Editing a minibinder against Finegoldia dihydroxyacetone kinase

The target was dihydroxyacetone kinase from Finegoldia, possibly a single domain of it.

Target sequence: MGFTNHDIYRVFTMYQECLMVNCSLLNKLDVNLSNRDHGSNLNNGFRELFTTFPDFKSENLSTQFSNLSFLFTYKVKGATSPIYSYVCDKVSEYLTDVDVIERDMFGQILKITTESVKLVGNCKLNDKTILDCIYAAEKSFEENKNENTIRLMKKISVDCKLACDNTANMAANKGKARHNAIYSVGVIDPGAYSLFLFFDTLYKYVLKKRRTK

Starting binder sequence: ELLLKLKFDDDDDDDDDDDDDVRELYQRMIEFLEELISSGHDFSESQRFHLDAMLEELEKLMKKNVSVEEQLNAYDNYKDLIEDFVEDVEEEQ

Here is the predicted structure of the unmutated complex.
Amino acid sequence: MGFTNHDIYRVFTMYQECLMVNCSLLNKLDVNLSNRDHGSNLNNGFRELFTTFPDFKSENLSTQFSNLSFLFTYKVKGATSPIYSYVCDKVSEYLTDVDVIERDMFGQILKITTESVKLVGNCKLNDKTILDCIYAAEKSFEENKNENTIRLMKKISVDCKLACDNTANMAANKGKARHNAIYSVGVIDPGAYSLFLFFDTLYKYVLKKRRTK
Amino acid sequence: ELLLKLKFDDDDDDDDDDDDDVRELYQRMIEFLEELISSGHDFSESQRFHLDAMLEELEKLMKKNVSVEEQLNAYDNYKDLIEDFVEDVEEEQ
Repeated sequence: MGFTNHDIYRVFTMYQECLMVNCSLLNKLDVNLSNRDHGSNLNNGFRELFTTFPDFKSENLSTQFSNLSFLFTYKVKGATSPIYSYVCDKVSEYLTDVDVIERDMFGQILKITTESVKLVGNCKLNDKTILDCIYAAEKSFEENKNENTIRLMKKISVDCKLACDNTANMAANKGKARHNAIYSVGVIDPGAYSLFLFFDTLYKYVLKKRRTK
Repeated sequence: ELLLKLKFDDDDDDDDDDDDDVRELYQRMIEFLEELISSGHDFSESQRFHLDAMLEELEKLMKKNVSVEEQLNAYDNYKDLIEDFVEDVEEEQ
């Protein structure tokens, strides 16, 4: 495994398209007191990534994640956006002077993400949040880290999907959805689902990258 | 409890100066957090860290040279995060 700044640019290009295609579904999953807009908020913010940062493609890894932190702070609406902004800042700091994300670094990024979500989100497993998905990704990585890269990313995507599906069994304990907690049962958490879509995008990118060489 | 109802319920944006109004919004949110910190409530270690982090970040965001729209986006996101934090604290009581 080796993700360069070029790989990160390609992954987020694919993720931007994925969010656009899934915008309506993510909105339908969004159970809150005001609006069903999780998909719209992500799509609106992410479609500005390359116009806000026209040099994103050529920036080093650390700067790319600093730019993503800016996007979450200033362009993506929602209570999870400050959490992702904090995560991206910590990942940017971790990637200082790093030109290639190797496998152990990818594992450390998952760990940084899990710990940051717990800390800044003040959330626990089974609260029906993004924590339920990212924890599954971290555990899947640890269980499968000796597999080849394609197999590893496939297992992470599958395990994230299973964790995401399981959020439908939970009542919301966080965010605006907590005001509709009982009505959230039977519905997948949209934040968990959008994060699963990111890991599924990574898997698809790794598969595509091997096919082109 | 009713201290936590002193709020960001400023929905009138007929304001004349958008830069000054945004700064005032941030200042009110910062003051709210400072009141929570000084309230004498026995916050957990995680809650105290979160309060301090939100306060520090808001002070940085208020000074950032970005558009009014970008400032309001960040403001709204932090308002949502703070409201969720307050509800967490109230539910633990």

All structures were computer models, and effects on binding were predicted from them rather than measured.

1. Swapped into the starting design, which was the first reference, E70A/N73R/D84A greatly impaired predicted binding. In the reference, binder Glu70 formed a salt bridge with target Lys75, binder Asn73 hydrogen-bonded to target Thr73, Val76 and Lys77, and binder Asp84 paired with target Lys174 and Arg178. The variant could not be placed reliably and was dropped. Removing two acids and adding an arginine plausibly suited this positively charged surface poorly, although no single edit could be blamed.

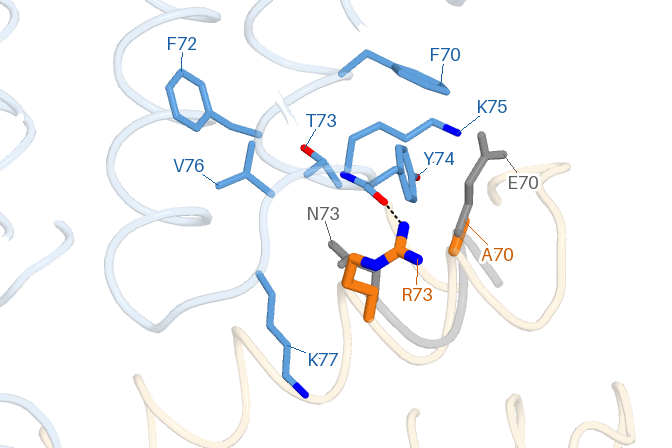
N73R and E70A are shown near target Thr73, Tyr74, Lys75 and Lys77, with old side chains gray, new ones orange and target residues blue. Each close-up shows one of several predicted models, with close polar atoms joined by dashes; the discussion ignores those that don't recur across predictions.

2. Carrying M54I/E70D, the modelled complex appeared more stable, and this variant became the reference. Binder Asp70, one carbon shorter than glutamate, still lay against target Tyr74 and paired with target Lys75. Binder position 54 had no lasting target contact before or after, and binder Asn73 lost its hydrogen bonds to the backbone of target Thr73 and Val76. The contacts did not explain the gain.

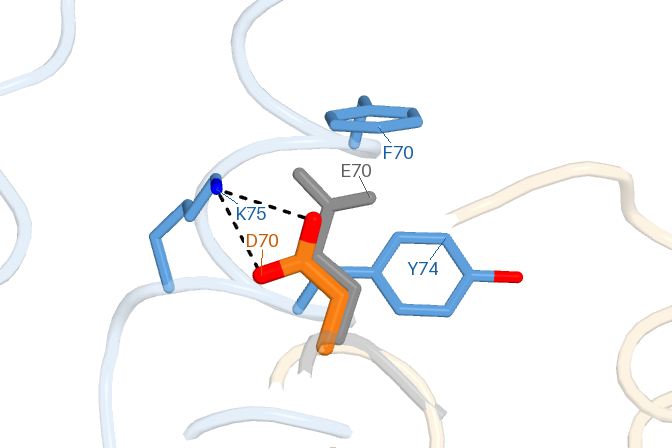
E70D is shown beside target Phe70, Tyr74 and Lys75.

3. Judged against the reference, the N73Q variant's predicted hold was firmer, and the edit was kept. In binder helix 5, Asn73 had hydrogen-bonded to the backbone of target Tyr74, whereas glutamine rested against target Tyr74 and Lys77. Binder Ala53 and Glu57 gained packing with target Leu119 and Tyr86, respectively, while binder Leu61 and Lys64 lost some. The longer, still neutral side chain may have let the binder settle more favorably.

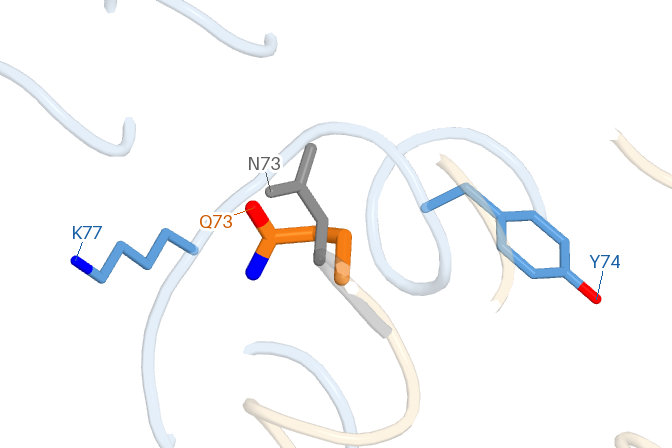
N73Q is shown with target Tyr74 and Lys77.

4. The edits were L61I/D80N/L81T, and their predicted effect was a looser hold, so the reference stood. Binder Ile61 touched target Thr73 as well as Tyr74, but binder Asn80 lost the aspartate's contacts with target Ala79 and Lys176. Binder Thr81 only grazed target Pro82, where leucine had packed, and binder Asp84 lost its salt bridge to target Lys174. Thinner nonpolar packing around target Ala79 and Pro82 was one plausible cause.

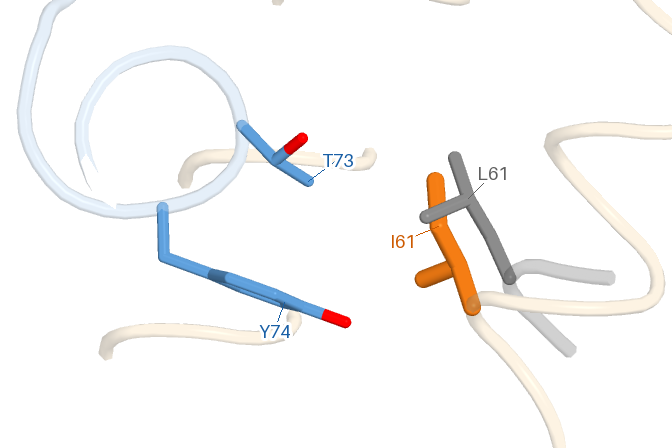
L61I is shown beside target Thr73 and Tyr74.

5. With S46Q/A53V in place, predicted binding stayed about level, and neither edit was kept. In binder helix 4, Gln46 reached farther than serine and hydrogen-bonded to the backbone of target Lys118 and Cys123. Binder Val53 met target Tyr86 instead of Leu119, while binder His50 and Glu57 lost packing with target Val120 and Tyr86, respectively. Gains and losses may have cancelled.

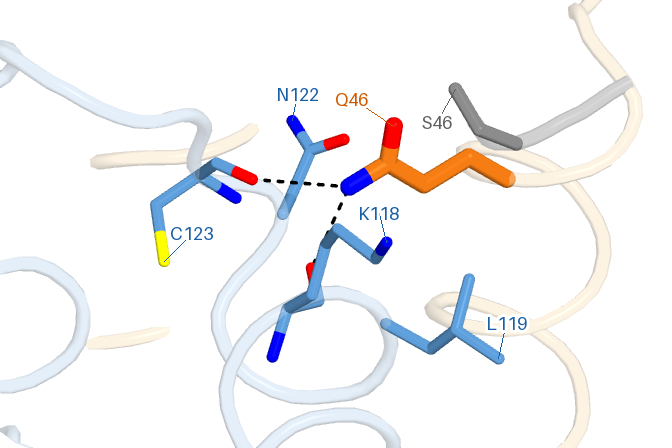
S46Q is shown with target Lys118, Leu119, Asn122 and Cys123.

6. V66I/A74N/N77K was predicted to leave the binder holding far less tightly, and was discarded. Binder Val66, in a loop, had nestled against target Phe70 and Tyr74, and binder Ala74 against target Thr73 and Tyr74. Binder Asn77 had hydrogen-bonded to the backbone of target Val76 and Gly78. No dependable bound arrangement emerged for the variant. Larger side chains may have crowded this patch, and lysine lacks the amide that lets asparagine both donate and accept hydrogen bonds.

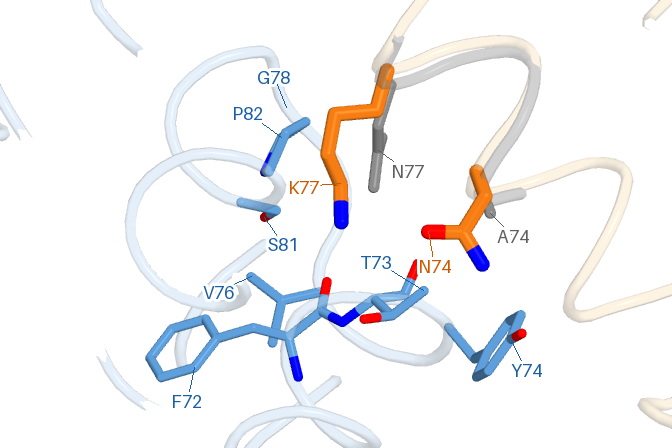
N77K and A74N, laid onto the earlier design's pose, are shown near target Thr73, Tyr74, Val76, Gly78 and Pro82.

7. Swapped into the reference, L3R/F49E/D80A boosted predicted binding, and all three edits were carried forward. Binder position 3 stayed off the interface, and position 49 only brushed target Leu119 with either residue. Binder Ala80 kept the packing against target Ala79 but gave up the salt bridge to target Lys176. That charge pair therefore seemed dispensable, although the contacts did not reveal which edit helped.

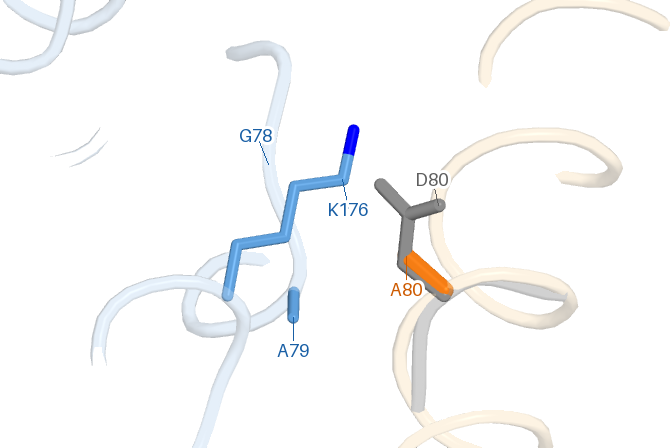
D80A is shown with target Gly78, Ala79 and Lys176.

8. Carrying S46Q alone, the modelled complex appeared about as stable as the reference, which was retained. Binder Ser46 had scarcely reached target Asn122, whereas glutamine hydrogen-bonded to target Lys118, Cys123 and Lys124. Binder Asp88 meanwhile lost its bond to target Asn122. Polar groups give up bonds to water when they pair, which may explain why the additions brought no clear gain.

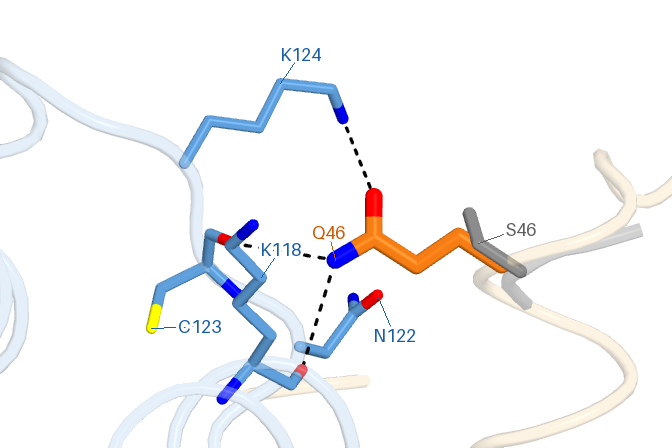
S46Q is shown with target Lys118, Asn122, Cys123 and Lys124.

9. Judged against the reference, the E49V/Y78F/E87A variant's predicted hold was looser, and it was set aside. Binder Val49 gained packing with target Leu119, and binder Phe78 stayed against target Pro82. Binder Glu87 had lain along target Arg178, paired with its charge and hydrogen-bonded to target His179, but alanine hardly reached the arginine. Binder Ala53 and Glu57 also lost their packing, so reduced surface contact may have contributed.

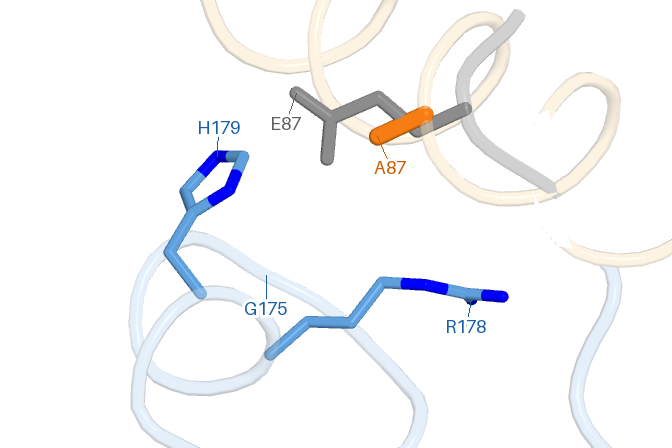
E87A is shown with target Gly175, Arg178 and His179.

10. The edits were D70L/E91D, and the computed hold was neither clearly tighter nor looser, so neither was adopted. Binder Leu70 lay against target Tyr74 and Lys75 without the former salt bridge, while binder Asp91 preserved the one to target Arg178. Binder Leu61, Val66 and Asp88 each lost a contact. Nonpolar packing at binder position 70 may have substituted for charge pairing.

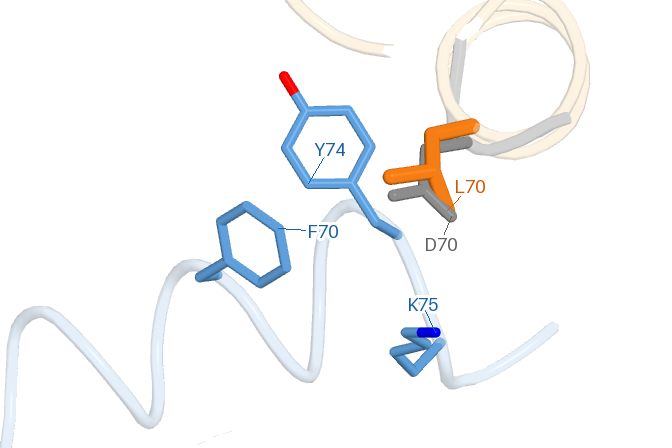
D70L is shown beside target Phe70, Tyr74 and Lys75.

11. With H50W in place, predicted binding stayed roughly level, and histidine was retained. Like binder His50, tryptophan contacted target Val120 and Asn122 and hydrogen-bonded to the Val120 backbone, but it lost the bond to target Leu119. Binder Leu81 gained contact with target Ile83. The site seemed to accept either ring, perhaps because both offer an NH donor.

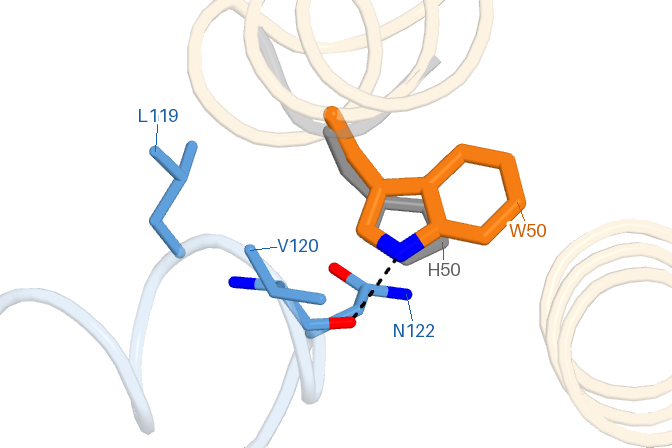
H50W is shown with target Leu119, Val120 and Asn122.

12. H50W/E91K was expected to leave the binder holding about as tightly, and the reference stood. Binder Trp50 behaved as before. Binder Lys91 replaced a salt bridge to target Arg178 with a nearby like charge, and binder Asp88 lost packing with target Lys174. The reversal may have been tolerated because a flexible side chain near the binder's end can remain well solvated.

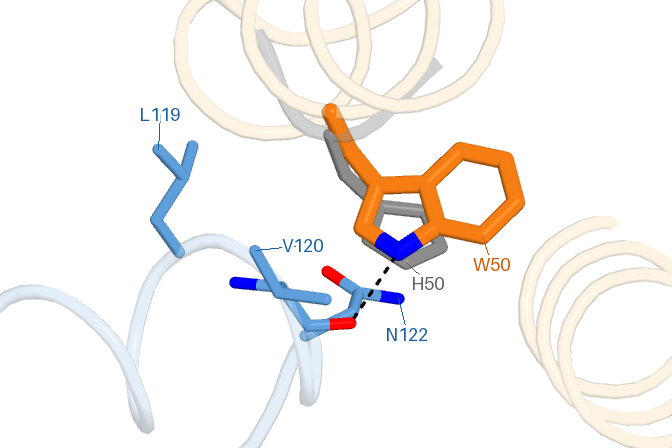
H50W is shown beside target Leu119, Val120 and Asn122.

13. Swapped into the reference, E57R/K60R/E91K did not appreciably alter predicted binding and was not kept. Binder Arg57 stayed against target Tyr86, adding a hydrogen bond to target Ser85 and a salt bridge to target Asp89. Binder Arg60 found no lasting partner, binder Lys91 again sat near target Arg178, and binder Leu61 lost contact with target Tyr74. The new polar contacts were perhaps offset, or simply worth little.

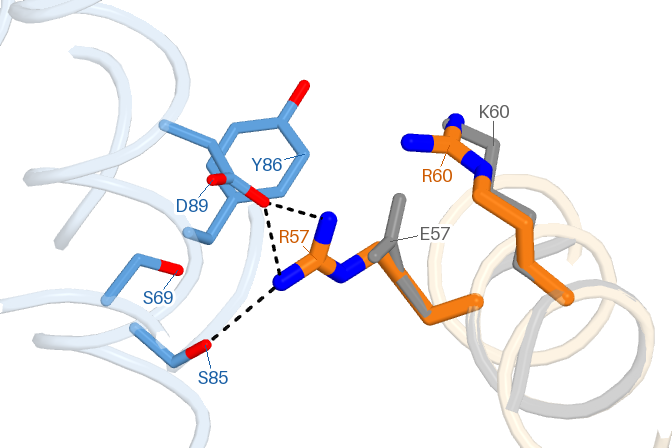
E57R and K60R are shown with target Ser69, Ser85, Tyr86 and Asp89.

14. Carrying M62K/E87I/E91K, the modelled complex appeared about as stable as the reference, which remained in place. Binder position 62 made no lasting target contact. Binder positions 87 and 91 both lost salt bridges to target Arg178, and the bond to target His179 disappeared, but binder Ile87 still leaned on the arginine. Compared with alanine in trial 9, this suggested that bulk mattered more than charge at position 87, although neither edit was tested alone.

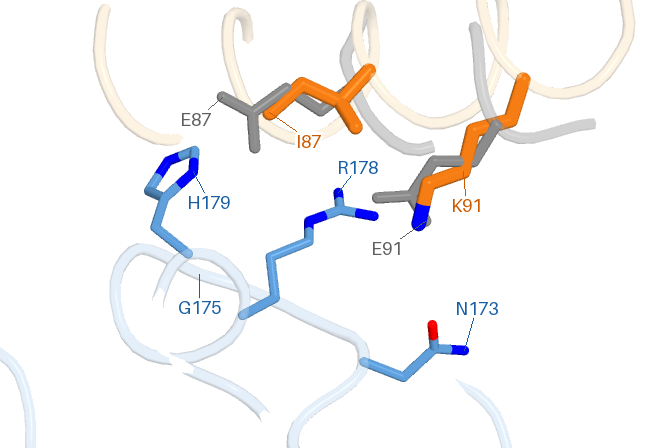
E87I and E91K are shown with target Asn173, Gly175, Arg178 and His179.

15. Judged against the reference, the G40D/E91K variant's predicted hold was neither clearly firmer nor looser, and it was not adopted. Binder loop position 40 stayed off the interface. Binder Lys91 only skimmed target Asn173, again suggesting that the glutamate's salt bridge to target Arg178 contributed little.

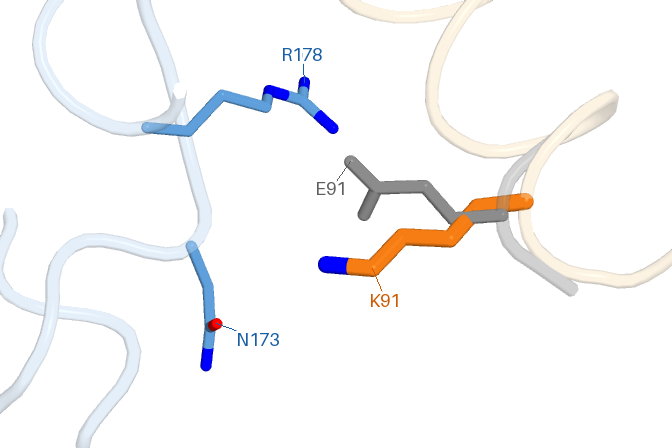
E91K is shown with target Asn173 and Arg178.

The best design overall came from trial 7. It carried L3R/F49E/M54I/E70D/N73Q/D80A and was predicted, with a confidently modelled interface, to bind far better than the start.

Final binder sequence: ELRLKLKFDDDDDDDDDDDDDVRELYQRMIEFLEELISSGHDFSESQREHLDAILEELEKLMKKNVSVEDQLQAYDNYKALIEDFVEDVEEEQ

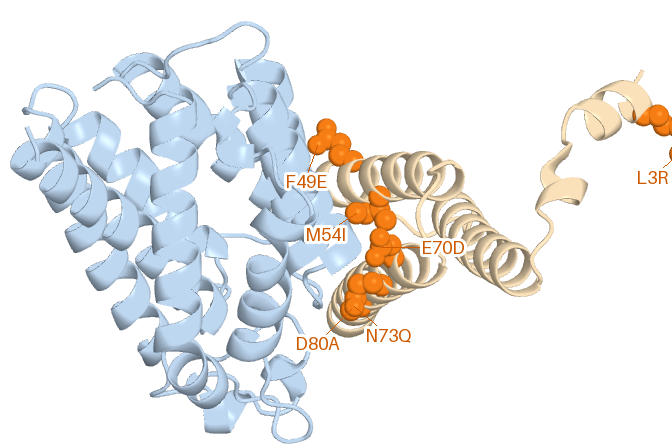
The whole final complex is shown with the target pale blue, the binder pale orange and side chains that differ from the start as orange spheres.

The predictions favored an interface carried mainly by binder helix 5, supported by His50, Ala53, Glu57 and Leu61 in helix 4. Around target Tyr74, they favored glutamine at binder position 73, the only improvement isolated to one edit, and accepted an acid or leucine at position 70. The best model retained binder Val66, small Ala74 and backbone-bonding Asn77, covered target Ala79 and Pro82 with binder Ala80, Tyr78 and Leu81, and met target Lys174 and Arg178 with acidic binder Asp84 and Asp88. Binder position 87 seemed to need enough bulk to reach target Arg178, while position 91 tolerated either charge.

On the evidence of grouped edits, the changes to avoid were positive side chains at binder positions 73 and 77, enlarging Ala74, removing the acid at 84 and shrinking residues 81 or 87. Extra polar contacts from binder positions 46 and 57 brought no clear predicted benefit.